# Nanobody variants against PqqD

The target was coenzyme PQQ synthesis protein D (PqqD) from Eubacteriales.

Target sequence: MKIRDGFMLHEVAGQWVIVPLGERVVEFNGIMMLTESGALLWKVLEKDVSEEELVQAVLMEYFVDAETAKRDVREFIEDIRGKGLLE

Starting nanobody, numbered sequentially along the chain: EVQLVESGGGLVQPGGSLRLSCAASGFPFRIYAMSWVRQAPGKGLEWIGRIGFNGRTEYNPSLQSLVTISRDNSKNTLYLQMNSLRAEDTATYYCARETFAFAGELDYWGQGTTVTVSS

A model of the two together, with the target as the first chain:
Amino acid sequence: MKIRDGFMLHEVAGQWVIVPLGERVVEFNGIMMLTESGALLWKVLEKDVSEEELVQAVLMEYFVDAETAKRDVREFIEDIRGKGLLE
Amino acid sequence: EVQLVESGGGLVQPGGSLRLSCAASGFPFRIYAMSWVRQAPGKGLEWIGRIGFNGRTEYNPSLQSLVTISRDNSKNTLYLQMNSLRAEDTATYYCARETFAFAGELDYWGQGTTVTVSS
């Protein structure tokens, strides 16, 4: 799975934002703001990765158990899929 | 199940201070960003500020000098310190959880605690 082309992740004044570019400007009505965890996973998804690779990123960054990491990653995947951000 | 329970509201005199608490359960509190929001009687929602899991805070510029948000991850508790309270700060105060990935998107809310500033 991979983030669709046409977005730029940018940090402005300590805030992570996703800026739509080109045709995405018309498709998406403005910038989206990420949490620190959202930015972590977005950067991983800039290349084609598995759900397990996303879970590993959470486990490497945070001290949470595997069940917690899986639940949070699945919530993230559903959220970005629902927003039309996944290829 | 996610639960957020605010406490510490009550009657306070103008110029006073108050610390509100929000007890969180049912999710890994320490890796979620949290927000405080208030609603004065007959008014809309007013965002107060947020705190990230790393402790970084952001505030509504109009309230920045009056409030401080903190968290204690060992107690799964979010705090709002308010100082120099005025009658216009009378409101119901809510804590809310941001989604895992998107800042400013609040998916779970507490029931609120009421603060009344009156002489």

Nothing was measured experimentally; all structures and binding effects are computational predictions.

## 1. A103L

The first candidate placed leucine at binder A103 in CDR3, which had rested against target M33 and shared a backbone hydrogen bond with it. Computed binding went down sharply, and the starting design remained the incumbent. The candidate could not be placed reliably on the target, so no contacts explained the loss, although leucine may have hindered the close approach that backbone pairing requires.

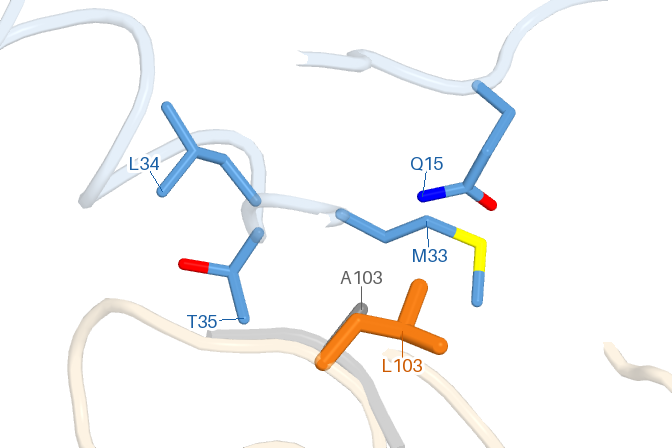
A103L near target Q15, M33, L34 and T35, with the old side chain in gray, the new one in orange and target residues in blue. Only one of the repeated predictions is pictured each time, with dashes for its possible hydrogen bonds; some don't hold up in repeat predictions, and the text doesn't count them.

## 2. G52Q

Binder G52 in CDR2, which only grazed target E36, became glutamine. The candidate ranked about level with the incumbent and was not kept. Q52 brushed target G14 and E36, while binder R50 gained a hydrogen bond to target Q15. The site apparently had room for a side chain, but glutamine made little use of it.

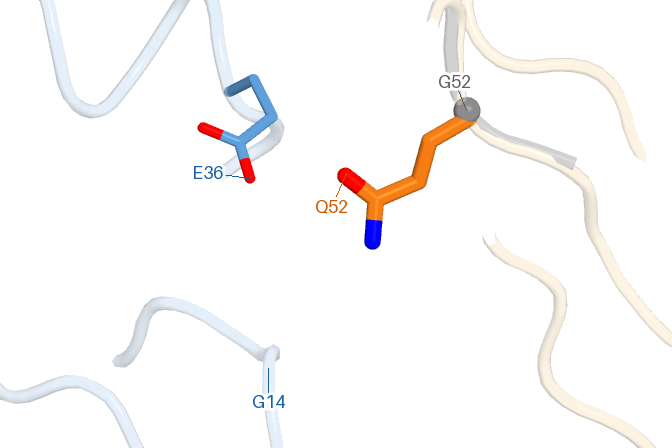
G52Q beside target G14 and E36.

## 3. F53R

Arginine replaced binder F53, a CDR2 residue lying against target E36 and Y62. Computed binding was essentially unchanged, and the incumbent stood. R53 kept both contacts and added a salt bridge to target E36, while binder F102 lost contact with target M32. The cost of stripping water from the charges may have offset the new ion pair.

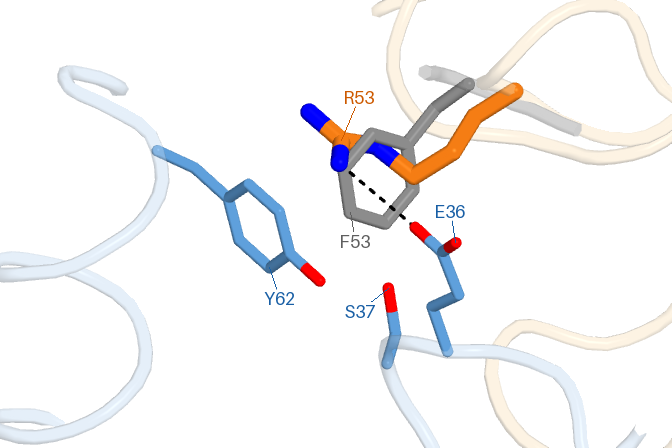
F53R with target E36, S37 and Y62.

## 4. P28Y

In CDR1, binder P28 sat against target T68 and was swapped for tyrosine. This candidate outperformed the starting design in silico and became the incumbent. Y28 contacted target V64 and hydrogen-bonded to the backbone of target F63, a bond that binder R30 gave up. Since one hydrogen bond replaced another, the gain may have come from the ring's nonpolar contact.

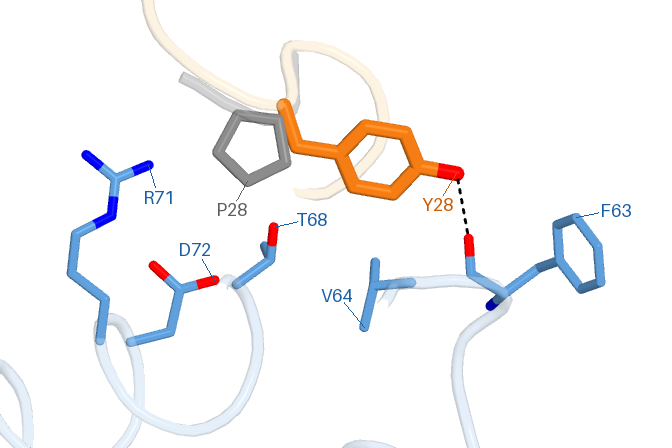
P28Y near target F63, V64, T68 and D72.

## 5. G52E/F100L

Two swaps were combined. Binder G52 had no stable target contact, whereas F100 in CDR3 touched target S37, L41 and D72 and hydrogen-bonded through its backbone to target T35. The pair gave a predicted gain, and both swaps were carried forward.

E52 lay against target T35 and E36 and hydrogen-bonded to the E36 backbone. L100 retained the phenylalanine's contacts except target L41. Among other shifts, target E36 gained a salt bridge with binder R56 and lost a hydrogen bond with binder N54. Better CDR2 anchoring or an easier fit for leucine could have helped, but neither swap was tested alone.

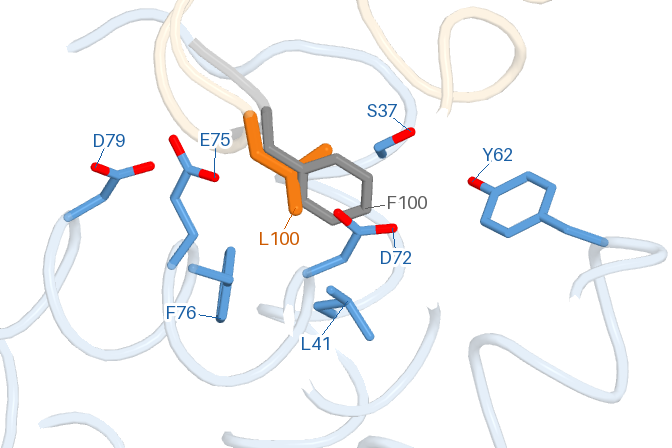
F100L among target S37, L41, D72 and F76.

## 6. A103Y

Tyrosine was introduced at binder A103, which in this incumbent touched target M33 and T35 and paired with the M33 backbone. The candidate ranked worse and was set aside. Y103 preserved the pairing and contacted target Q15, M33 and L34, but binder A101 lost its backbone hydrogen bond to target D79. Accommodating the ring may have displaced the neighboring part of CDR3.

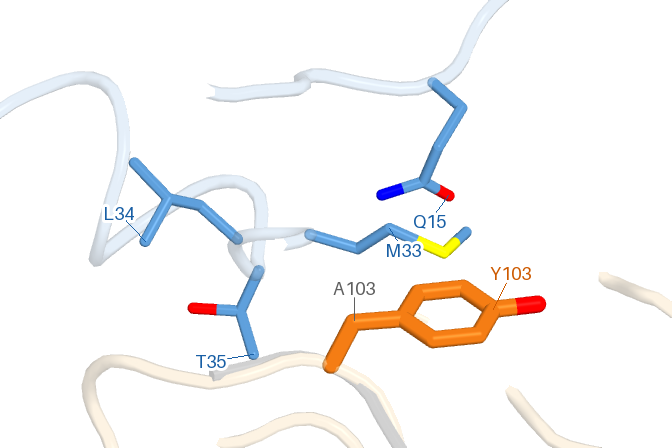
A103Y alongside target Q15, M33, L34 and T35.

## 7. Y32L

Binder Y32 in CDR1, a hydrogen-bond partner of target D72 and E75, was changed to leucine. The swap was predicted to diminish binding and was dropped. L32 made no lasting target contact, and binder L100 shifted from target S37 to F76. Shorter and lacking a hydroxyl, leucine probably had nothing to offer this acidic helix face.

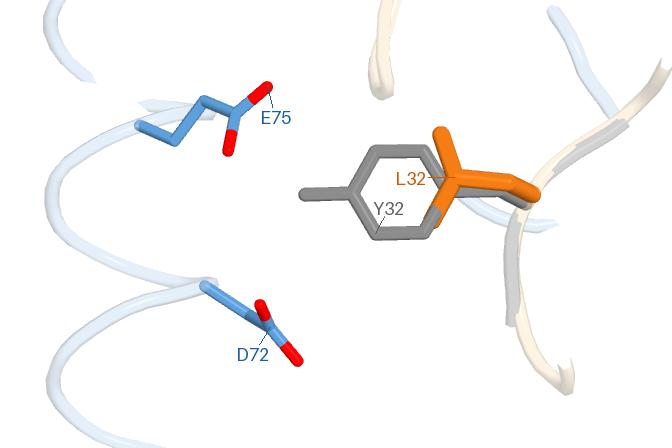
Y32L opposite target D72 and E75.

## 8. I31L/N54Y

This candidate altered binder I31 in CDR1 and N54 in CDR2. I31 had contacted target Y62 and D72 and hydrogen-bonded through its backbone to target S37, while N54 only skimmed target E36. The pair underperformed in silico and was not retained.

L31 kept those contacts and added target V58, while Y54 scarcely reached target E36 and E61. Binder E52 now lay close to the like charge of target E36. That repulsion may have contributed, but the loss could not be assigned to either swap.

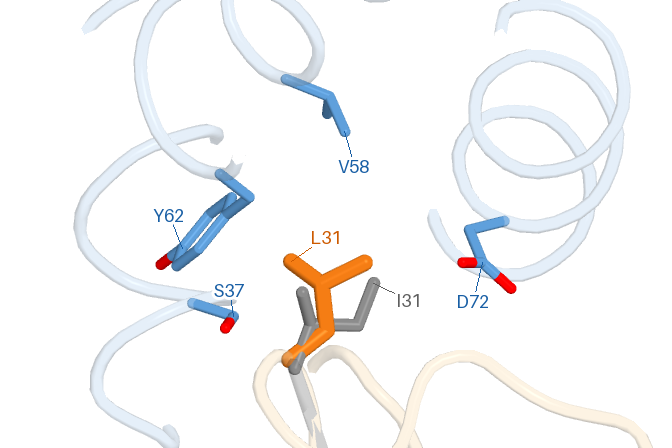
I31L with target S37, V58, Y62 and D72.

## 9. E98L

Leucine replaced binder E98, a CDR3 residue in marginal contact with target T35. Computed binding went down, leaving the incumbent in place. Binder L98 and A33 both settled against target T35, but binder A101 lost its contact and hydrogen bond with target D79, and binder E105 came near that same acidic residue. The glutamate may have mattered indirectly, by supporting the loop's shape.

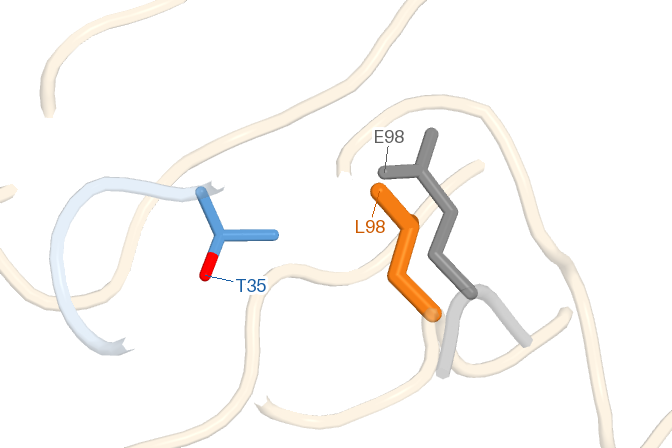
E98L next to target T35.

## 10. A101V

Binder A101 in CDR3 was swapped for valine. The alanine had paired with the backbone of target T35, touched target F76 and D79, and made a backbone hydrogen bond to D79. A large predicted loss followed, and alanine was kept. V101 still bonded to target T35 and contacted target G38 and F76, but no longer engaged D79. The space between these residues was probably too tight for a branched side chain.

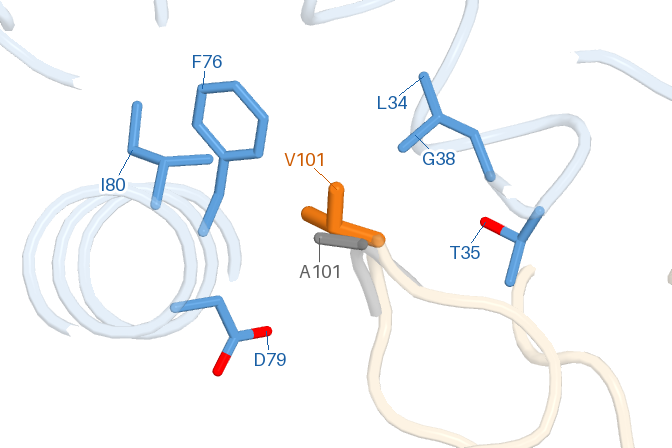
A101V among target T35, G38, F76 and D79.

## 11. Y28M

Methionine took the place of binder Y28, which contacted target V64 and T68 and hydrogen-bonded to the backbone of target F63. Computed binding held roughly steady, so tyrosine stayed. M28 stretched across target V64, T68, A69 and D72 without that bond, and binder Y32 and A101 each lost a hydrogen bond. Broader packing may have balanced the missing polar contacts.

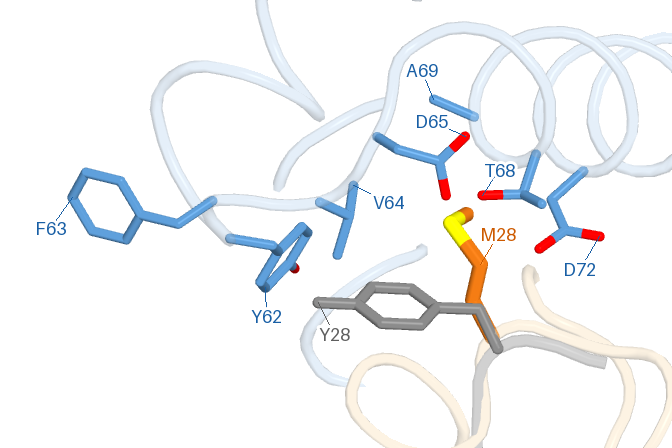
Y28M near target F63, V64, T68, A69 and D72.

## 12. F53I

Binder F53, still resting on target E36 and Y62, was changed to isoleucine. The swap was predicted to boost binding, and the candidate became the incumbent. I53 touched the same target residues, so the contacts did not explain the gain. A compact, branched side chain may simply have fitted better than phenylalanine or arginine.

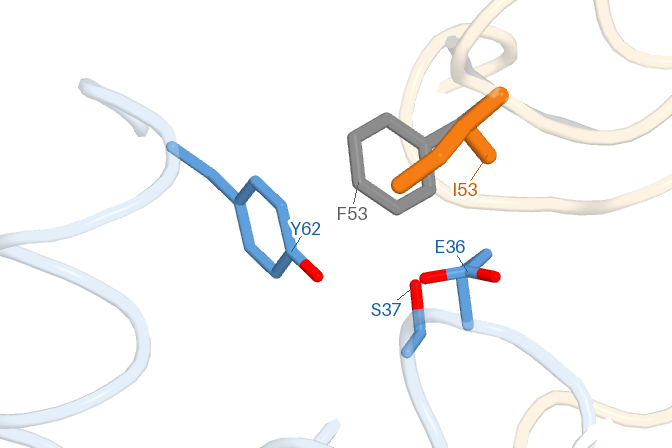
F53I with target E36, S37 and Y62.

## 13. E98R/L100N

Both swaps fell in CDR3. Binder E98 had only grazed target T35, whereas L100 lay against target S37 and D72 and made backbone hydrogen bonds to target T35 and G38. The candidate ranked far worse and was discarded. No reliable bound arrangement emerged, leaving no new contacts to inspect. Reversing a charge or making a packing residue polar could each have unsettled the loop, but their effects were not separable.

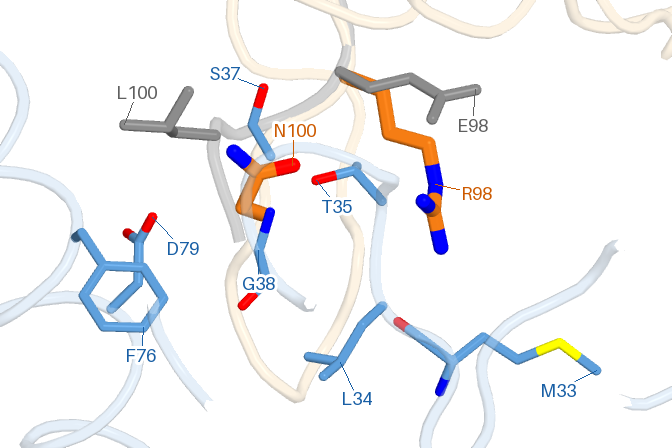
E98R/L100N overlaid on the incumbent's pose, with target T35, S37, G38 and F76.

## 14. E105Y

Binder E105 in CDR3, which formed a salt bridge with target K83, became tyrosine. The result was a predicted loss, and the incumbent stood. Y105 leaned against target K83, while binder Y28 and Y32 lost hydrogen bonds and binder A101 lost contact with target D79. A neutral ring was apparently a poor substitute for a complementary charge.

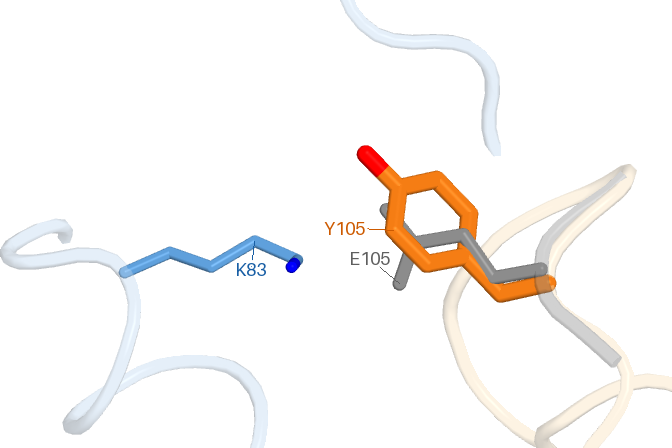
E105Y beside target K83.

## 15. L100H

Histidine replaced binder L100, which touched target S37 and D72 and bonded through its backbone to target T35 and G38. The candidate underperformed in silico by a wide margin and was not kept. H100 hydrogen-bonded to target S37, but the G38 bond disappeared, as did bonds from binder Y28, I31 and Y32 to target Y62, S37 and D72, respectively. Since phenylalanine had been tolerated here, polarity seemed a likelier cause than ring size.

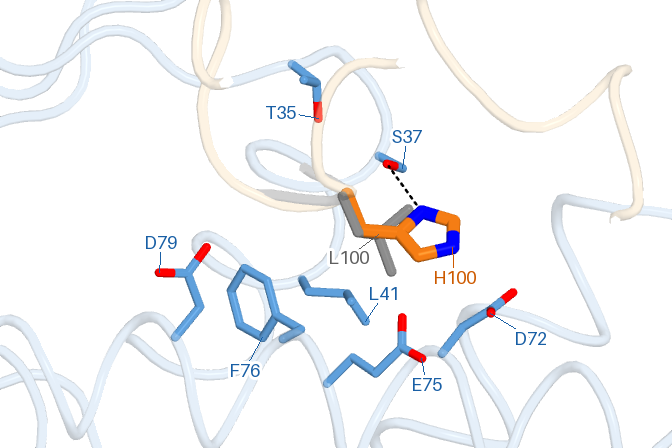
L100H among target T35, S37, L41, D72 and F76.

## 16. R56K/F102Y

Lysine and tyrosine replaced binder R56 in CDR2 and F102 in CDR3. R56 had touched target G14, bonded to its backbone and formed a salt bridge with target E36; F102 had nestled among target L34, D79, I80, K83 and L85. Computed binding went down steeply, and neither swap was retained.

K56 kept only the hydrogen bond, Y102 lost target I80 and L85, and binder Y32 and A101 also lost contacts. A hydroxyl may have been unwelcome in the largely nonpolar pocket, though the missing salt bridge could also have been responsible.

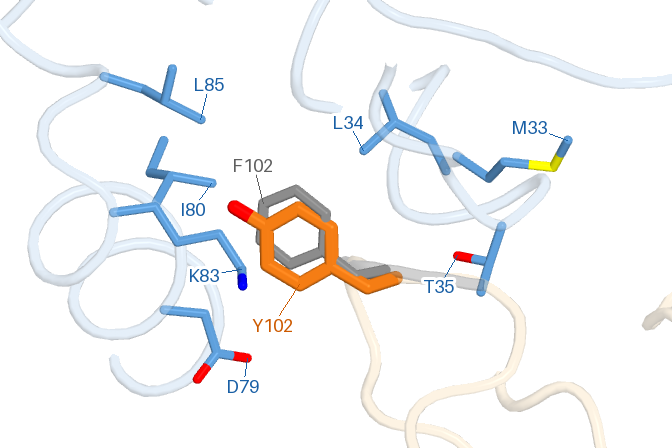
F102Y with target L34, D79, I80, K83 and L85.

## 17. Y28P

Binder Y28, now touching target V64 and T68 and bonded to the backbone of target Y62, was returned to proline. The candidate ranked better and became the incumbent. P28 contacted target V64, T68 and D72, while binder R30 reached target V64 and binder L100 reached target F76. Some contacts were lost, including the bond from binder Y32 to target E75. Because the opposite swap had helped earlier, the preference here may have depended on the intervening changes at binder positions 52, 53 and 100.

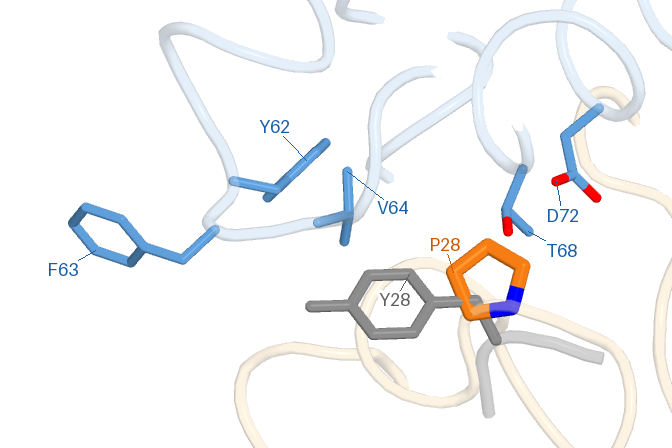
Y28P near target Y62, V64, T68 and D72.

## Final design and target preferences

Candidate 17 was the best overall and ranked far better than the starting design, from which it differed by G52E/F53I/F100L.

Final sequence: EVQLVESGGGLVQPGGSLRLSCAASGFPFRIYAMSWVRQAPGKGLEWIGRIEINGRTEYNPSLQSLVTISRDNSKNTLYLQMNSLRAEDTATYYCARETLAFAGELDYWGQGTTVTVSS

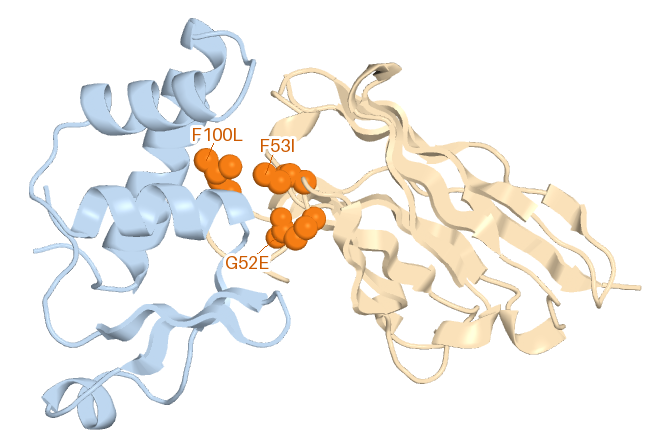
The whole final complex, with the target in pale blue, the binder in pale orange and the side chains changed by G52E/F53I/F100L as orange spheres.

The predictions favored a CDR3 whose backbone, at binder positions 100, 101 and 103, hydrogen-bonded to target M33, T35 and G38. The preferred side chains were a nonpolar leucine at 100, small alanines at 101 and 103, and phenylalanine at 102 against target L34, I80 and L85. Around this core, binder Y32 offered a hydroxyl to target D72, and binder E105 complemented target K83. Binder R56 and R97 paired with target E36 and E75, although R97 was never varied, and R56 and F102 changed only together.

In CDR2, the predictions favored isoleucine at 53 against target Y62 and, jointly with binder L100, glutamate at 52 against the target E36 backbone. Binder position 28 was permissive, with proline preferred in the final setting. They disfavored larger residues at binder positions 101 and 103, polar residues at 100, and replacement of binder Y32, E98 or E105, even when the new side chain made additional contacts of its own.